Mutating a nanobody against a Vibrio DUF2141 protein

The surface this nanobody covers on its target, a DUF2141 domain-containing protein from Vibrio, is a largely nonpolar patch of strands bordered by proline-containing loops. The starting design reaches it with CDR1 and CDR2.

Target sequence: MFRQGALLLATTVLFACNESTPVSNATHTLTLEVATSQTKGDVYVELYQGETSIETRWLNPDALRQPVVFSDIKQGEYAIVVYQDLDGNHELTMSGPIPQEPIGYSNNPRLMGPPSFALVSFAVTKDSTQKITLLDYRS

Starting nanobody: QVQLVESGGGLVQPRGSLRLSCAASGFTDGISYYSWYRQAPGKEREMVSTIIVLLGVTNYSDSVKGRFTISRDNAKNTVYLHMNSLKPEDTAVYYCNAYSESESPWGQGTQVTVSS

Modelled complex:
Amino acid sequence: MFRQGALLLATTVLFACNESTPVSNATHTLTLEVATSQTKGDVYVELYQGETSIETRWLNPDALRQPVVFSDIKQGEYAIVVYQDLDGNHELTMSGPIPQEPIGYSNNPRLMGPPSFALVSFAVTKDSTQKITLLDYRS
Amino acid sequence: QVQLVESGGGLVQPRGSLRLSCAASGFTDGISYYSWYRQAPGKEREMVSTIIVLLGVTNYSDSVKGRFTISRDNAKNTVYLHMNSLKPEDTAVYYCNAYSESESPWGQGTQVTVSS
């Protein structure tokens, strides 16, 4: 009786505790730090939740001396794309699939071409920081 | 199994319109961009249009700019080429290409013929 009761109690408690995965409605702060070698050109930031764009910003390059803050971010999968608009047309200039302006992505992946969402996706489960370096892919 | 299927080709009169479709299936890596290419008899395959999935940025060759529009259905892994103001010079087999980290397959092609 004591052997079976202790084993069943311990097994049941362990599995029940391990199977609990409720997600709170808590929100988090996502902080973005952008590194660029360019001193001019407005900076475009796009935040995705899944494959859906949820926020965009245009920033003066001097504003990158301070982190970019996204408030009220729910738990989920996100991606960030950043480019610097060197010619002032408020568009990302492309030659085929190759960006003609400095661009960076969350996770700072090593790229041979445009990334998929999966490659640049990250989870937000607490307050966190993404550091993104803009690179020149024109060569 | 990775697969791209083009459809919507056919015979059309000059200044007419067609819509091509490209349905992608079996990709385990995310697709990062789609391209349309075309090949006329005796010519090299040439780029027509590209759409980058992230950002939704589009690009066109000079020969089709203003006449053709690439678009993507976000829910279906399907891209379209809307072709307007068609000319005999647009006669070609049109191919879809999709790029992912592990695969860059081509479709079988769909024939577009613009009568002269």
């Amino acid at each position: 009786m004591f052997r079976q009761g202790a084993l069943l109690l311990a097994t049941t408690v362990l599995f029940a505790c391990n199977e609990s995965t409720p997600v709170s409605n808590a929100t988090h702060t996502l902080t973005l730090e952008v590194a660029t070698s360019q001193t001019k050109g407005d900076v475009y930031v796009e935040l995705y939740q899944g494959e859906t764009s949820i926020e965009t910003r245009w920033l003066n390059p001097d504003a990158l001396r301070q982190p970019v803050v996204f408030s009220d971010i729910k738990q989920g999968e996100y991606a960030i794309v950043v480019y610097q608009d060197l010619d002032g047309n408020h568009e990302l200039t492309m030659s085929g699939p190759i960006p003609q302006e400095p661009i960076g992505y969350s996770n700072n992946p090593r790229l041979m071409g445009p990334p998929s969402f999966a490659l640049v996706s990250f989870a937000v489960t607490k307050d966190s920081t993404q550091k993104i370096t803009l690179l020149d892919y024109r060569s | 199994q990775v697969q791209l299927v083009e459809s919507g080709g056919g015979l059309v009169q000059p200044r007419g319109s067609l819509r091509l479709s490209c349905a992608a299936s079996g990709f385990t890596d995310g697709i990062s961009y789609y391209s349309w290419y075309r090949q006329a008899p005796g010519k090299e395959r040439e780029m027509v249009s590209t759409i980058i999935v992230l950002l939704g940025v589009t690009n066109y060759s000079d020969s089709v700019k203003g006449r053709f529009t690439i678009s993507r259905d976000n829910a279906k892994n399907t891209v379209y080429l809307h072709m307007n103001s068609l000319k005999p010079e647009d006669t070609a087999v049109y191919y879809c290409n999709a790029y992912s980290e592990s695969e860059s397959p081509w479709g079988q092609g769909t024939q577009v013929t613009v009568s002269s």

All structures and rankings here are computed, and none has been checked by experiment. Numbering runs sequentially along each chain, not by an antibody scheme. Each trial mutates the best design so far, the incumbent, and is compared with it.

1. S32Q+E101G changes a CDR1 serine that packs against target P114 and P115 and hydrogen-bonds to the P114 backbone, plus a CDR3 glutamate that grazes target L119. The variant ranks far lower and is dropped. It cannot be placed reliably on the target. Glutamine may be too long for the serine's close backbone contact, but the two mutations cannot be separated.

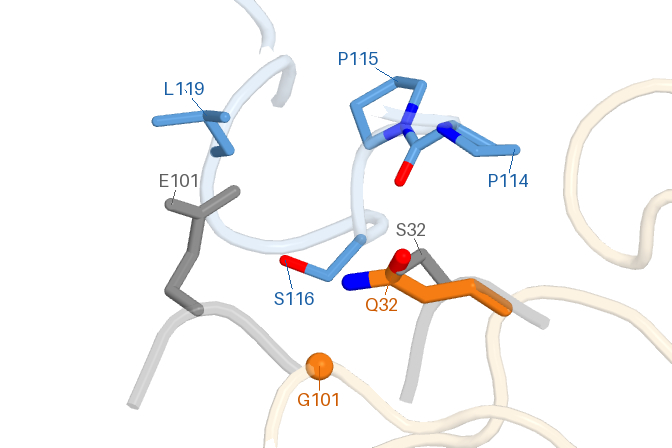
S32Q+E101G near target P114, P115, S116 and L119, with old side chains gray, new ones orange and target residues blue. In every panel, a dashed line is a polar contact in that particular model; the text goes by what most predictions agree on, which may be fewer bonds.

2. In G30E+I52V, the CDR1 glycine only brushes target S116, while the CDR2 isoleucine rests on target M94, P97 and P114. The pair ranks higher and becomes the incumbent. E30 hydrogen-bonds to target S116 and the backbone of F117 and A118, while V52 keeps only P114. A carboxylate suits the exposed amides at the start of a helix, which may outweigh repulsion from nearby target E51, though neither mutation is tested alone.

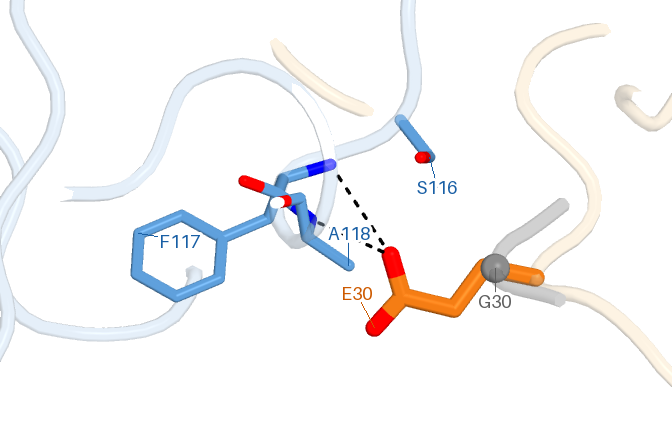
G30E beside target S116, F117 and A118.

3. L55P replaces a CDR2 leucine lying against target V81. It ranks higher and is carried forward. Proline touches both V81 and L92 of the target, and the backbone hydrogen bond to target Y48 passes from binder L54 to G56. The ring probably steadies the loop in a shape that fits this nonpolar patch.

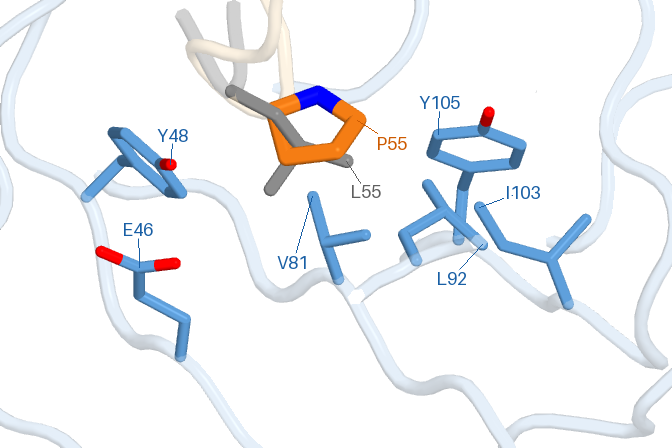
L55P among target residues including Y48, V81 and L92.

4. S32T+N59D alters the serine bonded to target P114 and a CDR2 asparagine that contacts target M94 and G96, hydrogen-bonding to the latter's backbone. The ranking hardly moves, so the incumbent stays. Both hydrogen bonds survive, and T32 packs along target P114, P115 and S116. These conservative swaps seem to preserve the existing fit.

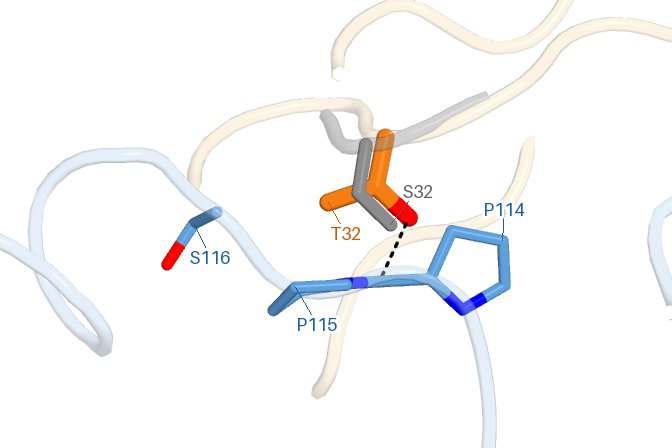
S32T next to target P114, P115 and S116.

5. V57S puts a small polar residue where a CDR2 valine meets target L92 and M94. The result ranks level with the incumbent and is not kept. Serine touches the same two residues, suggesting that valine's extra nonpolar surface contributes little.

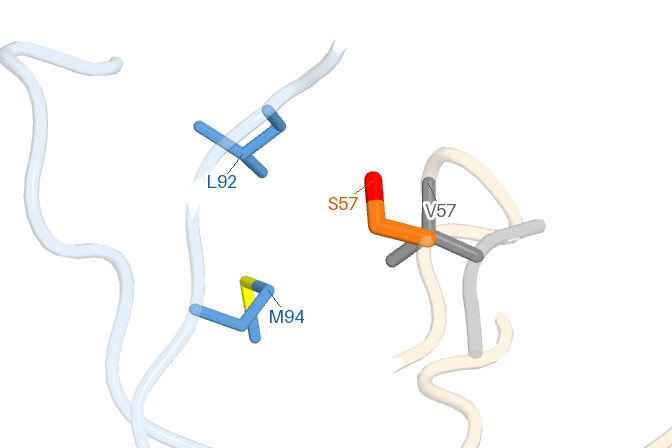
V57S against target L92 and M94.

6. S32T+S100T revisits the serine at target P114 and P115 and changes a CDR3 serine with no lasting target contact. This ranks about the same, leaving the incumbent in place. T32 again keeps the backbone hydrogen bond, and T100 stays clear of the target. A salt bridge from binder R72 to target E51 disappears without an evident net cost.

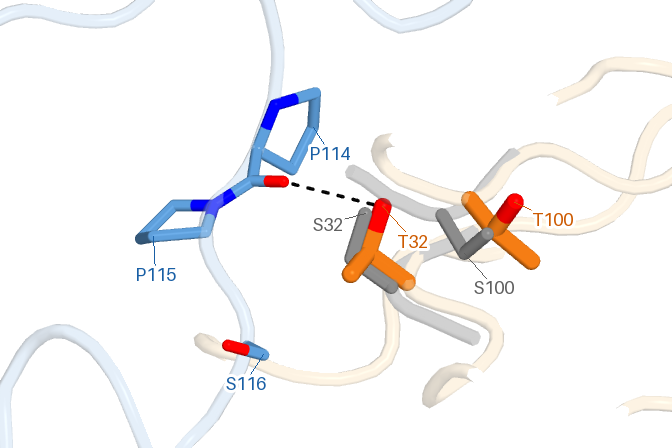
S32T+S100T, with target P114, P115 and S116.

7. V57S+N59D+S100T combines changes to the valine on target L92 and M94, the asparagine on target M94 and G96, and the noncontacting CDR3 serine. Together they rank higher, and all three enter the incumbent. D59 adds a contact with target S95, while binder E30, S32 and V52 pick up packing on target A118, P114 and M94, respectively. Each mutation has appeared in a neutral trial, so small effects may be adding up.

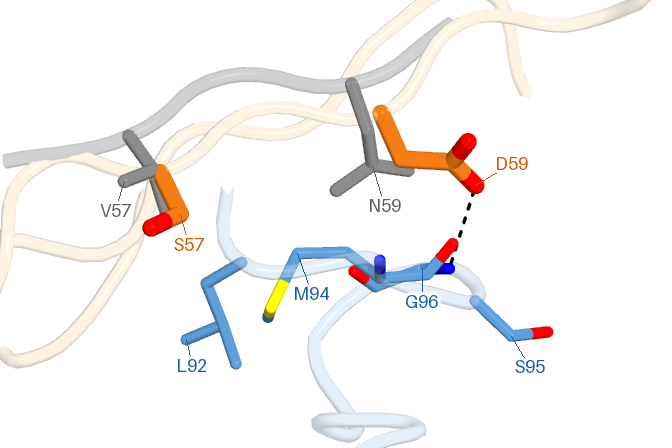
N59D and V57S along target L92, M94, S95 and G96.

8. Y33W+L54S+G56Y changes a CDR1 tyrosine on target P97 and P114, a CDR2 leucine on target Y48, V81 and F117, and a glycine without steady contact. The design ranks much lower and is discarded, with no dependable binding arrangement predicted. Serine would give up the leucine's hydrophobic packing, and either new aromatic ring could crowd the interface, but no single cause is isolated.

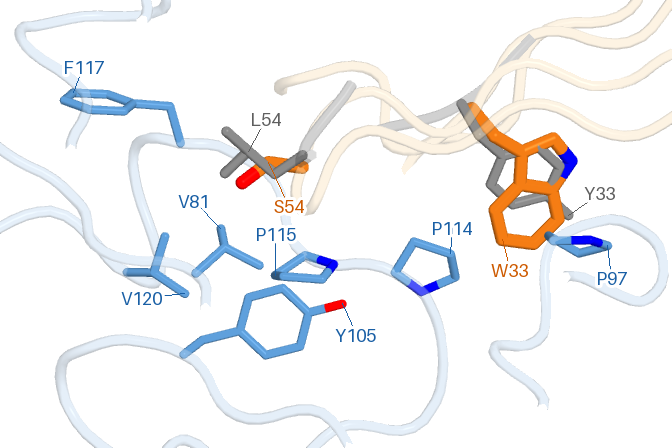
Y33W and L54S, laid onto the earlier design's pose, near target residues including V81, P97, P114 and F117.

9. V52L+S57R enlarges the valine on target M94, P97 and P114 and the serine on target L92 and M94. The incumbent holds, as the variant ranks lower. L52 keeps the valine's partners, and R57 forms a salt bridge with target E46 but leaves M94. Binder L54 loses target F117, so accommodating the larger residues may disturb the loop's packing.

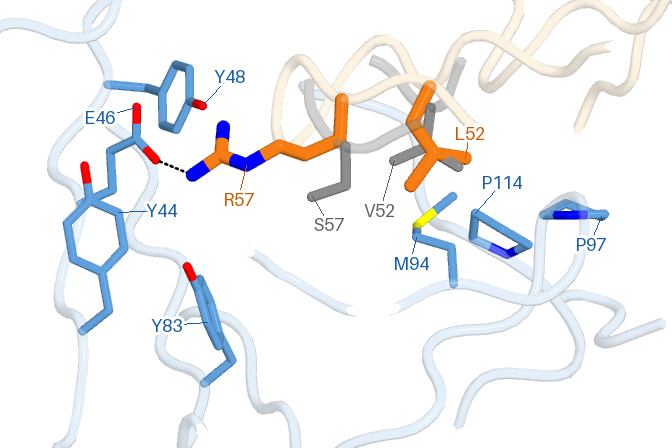
V52L+S57R among target residues including E46, M94, P97 and P114.

10. T50G+G56R+T58I acts on three CDR2 residues: a threonine against target G96 and P97, the noncontacting glycine, and a threonine skimming target M94. It ranks lower and is set aside. G50 has no stable contact, R56 makes a backbone hydrogen bond to target Y48, and I58 just reaches target E91. Binder E30 and Y33 also lose target A118 and P114, respectively. Removing the threonine's support is one plausible cause among several.

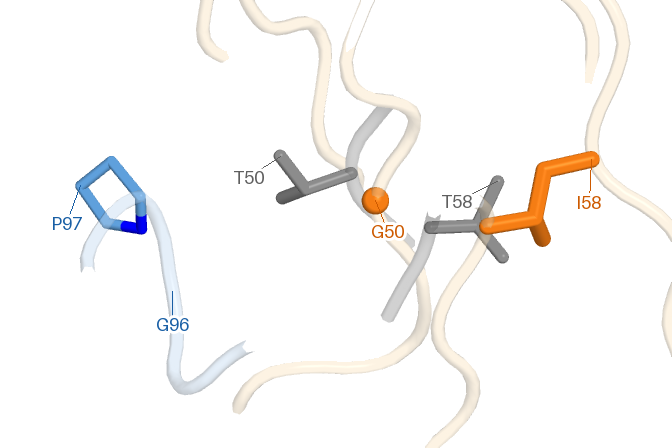
T50G and T58I, with target G96 and P97.

11. Y33F+V52I removes the hydroxyl from the tyrosine on target P97 and P114 and restores isoleucine in place of the valine on target M94, P97 and P114. The ranking is essentially unchanged, and neither is adopted. Both residues keep their partners, so the ring at 33 seems to matter more than its hydroxyl. The tolerance of isoleucine also hints that G30E drove the gain in trial 2.

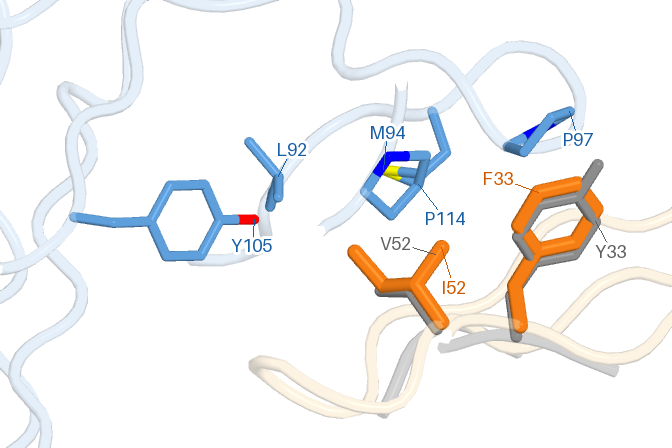
Y33F+V52I near target residues including M94, P97 and P114.

12. P55L+S57I replaces the proline on target V81 and L92 and the serine on target L92 and M94. This pair ranks far lower and is dropped. L55 packs on target Y48 and V81 but loses L92, while I57 keeps the serine's partners. In CDR1, E30 loses its hydrogen bond to target F117. Losing the proline probably shifts the fit, consistent with trial 3, although the bulkier I57 may contribute.

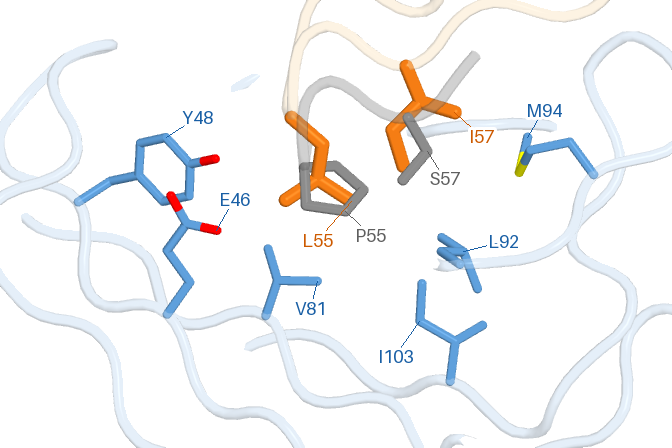
P55L+S57I amid target residues including Y48, V81, L92 and M94.

13. Y99R swaps a CDR3 tyrosine that has no regular contact with the target. It ranks on a par with the incumbent, which remains. Arginine finds no partner either, which likely explains why so large a chemical change matters so little.

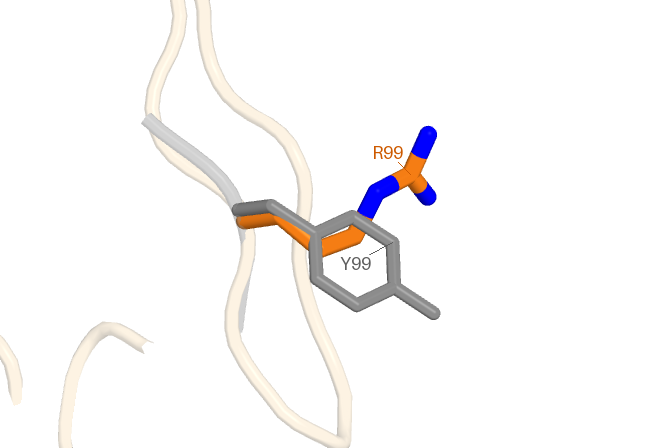
Y99R, with no target residue close enough to be drawn.

14. Y33F+S57R changes the tyrosine on target P97 and P114 and the serine on target L92 and M94. The variant ranks lower and is not retained. F33 packs as before, and R57 adds a salt bridge to target E46 and a hydrogen bond to target Y83. Yet binder L54 again loses target F117, and binder V52 loses target M94. Arginine is the likelier cause, since it appears in trial 9 too and Y33F is tolerated in trial 11. Its new bonds apparently do not repay the lost packing.

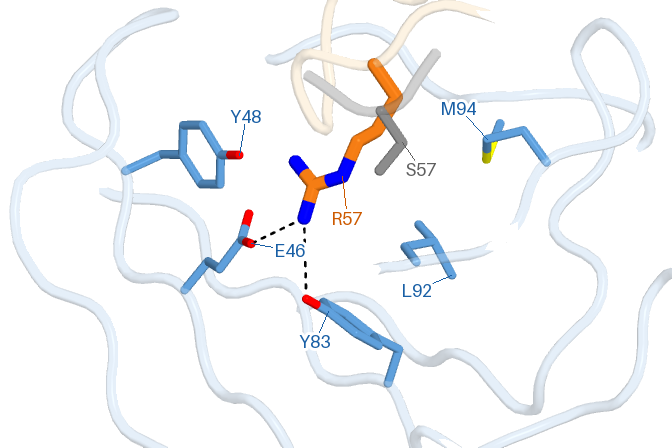
S57R near target E46, Y48, Y83, L92 and M94.

15. D59N reverts the aspartate that lies along target M94, S95 and G96 and hydrogen-bonds to the G96 backbone. It ranks lower, so aspartate stays. Asparagine keeps the hydrogen bond but loses target S95, and binder V52 slips off target P97. Aspartate therefore helps in this setting, perhaps by seating the loop more closely, though it brings no clear gain alongside S32T in trial 4.

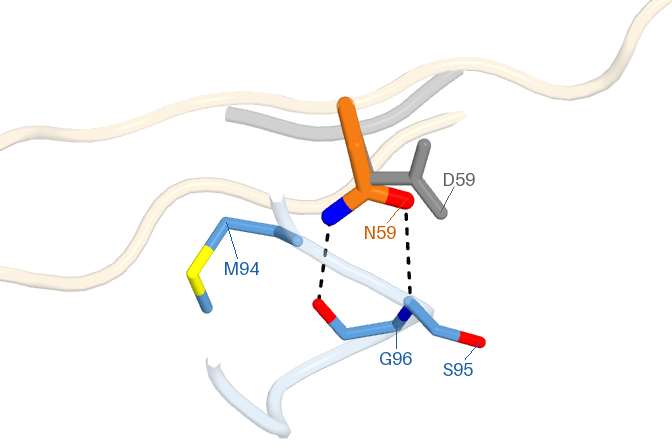
D59N beside target M94, S95 and G96.

The best design is the one from trial 7, carrying G30E+I52V+L55P+V57S+N59D+S100T. It ranks far higher than the start, and its interface is predicted with confidence.

Final nanobody: QVQLVESGGGLVQPRGSLRLSCAASGFTDEISYYSWYRQAPGKEREMVSTIVVLPGSTDYSDSVKGRFTISRDNAKNTVYLHMNSLKPEDTAVYYCNAYTESESPWGQGTQVTVSS

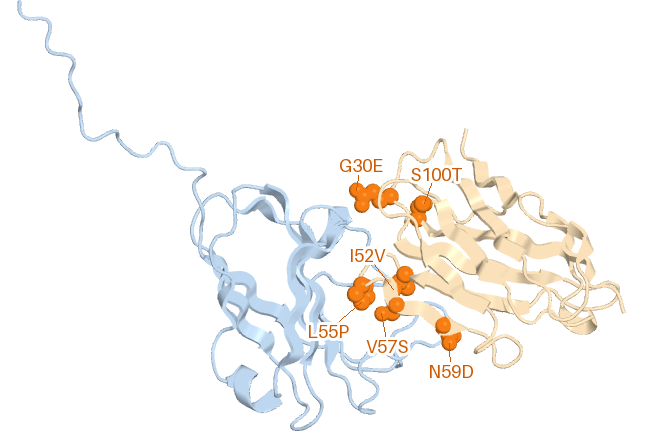
The final complex, with the target pale blue, the binder pale orange and side chains that differ from the start as orange spheres.

For this target, the predictions favor a compact nonpolar core with polar anchors at its edges. In CDR1, that means glutamate at 30 against the target's S116 to A118, serine or threonine at 32 for the target's P114 backbone, and tyrosine or phenylalanine at 33 over target P97 and P114. In CDR2, they favor valine or isoleucine at 52, leucine at 54 on target Y48, V81 and F117, and proline at 55 on target V81 and L92. A small residue at 57, with threonine at 50 and aspartate at 59, covers the target loop from L92 to P97. Framework R72 pairs with target E51, while CDR3 offers little contact.

The predictions argue against undoing the proline or reaching for target E46 with arginine at 57. Glutamine at 32, tryptophan at 33, loss of the side-chain packing at 50 or 54, and bulk at 56 also call for caution, though each is seen only in combination with other mutations.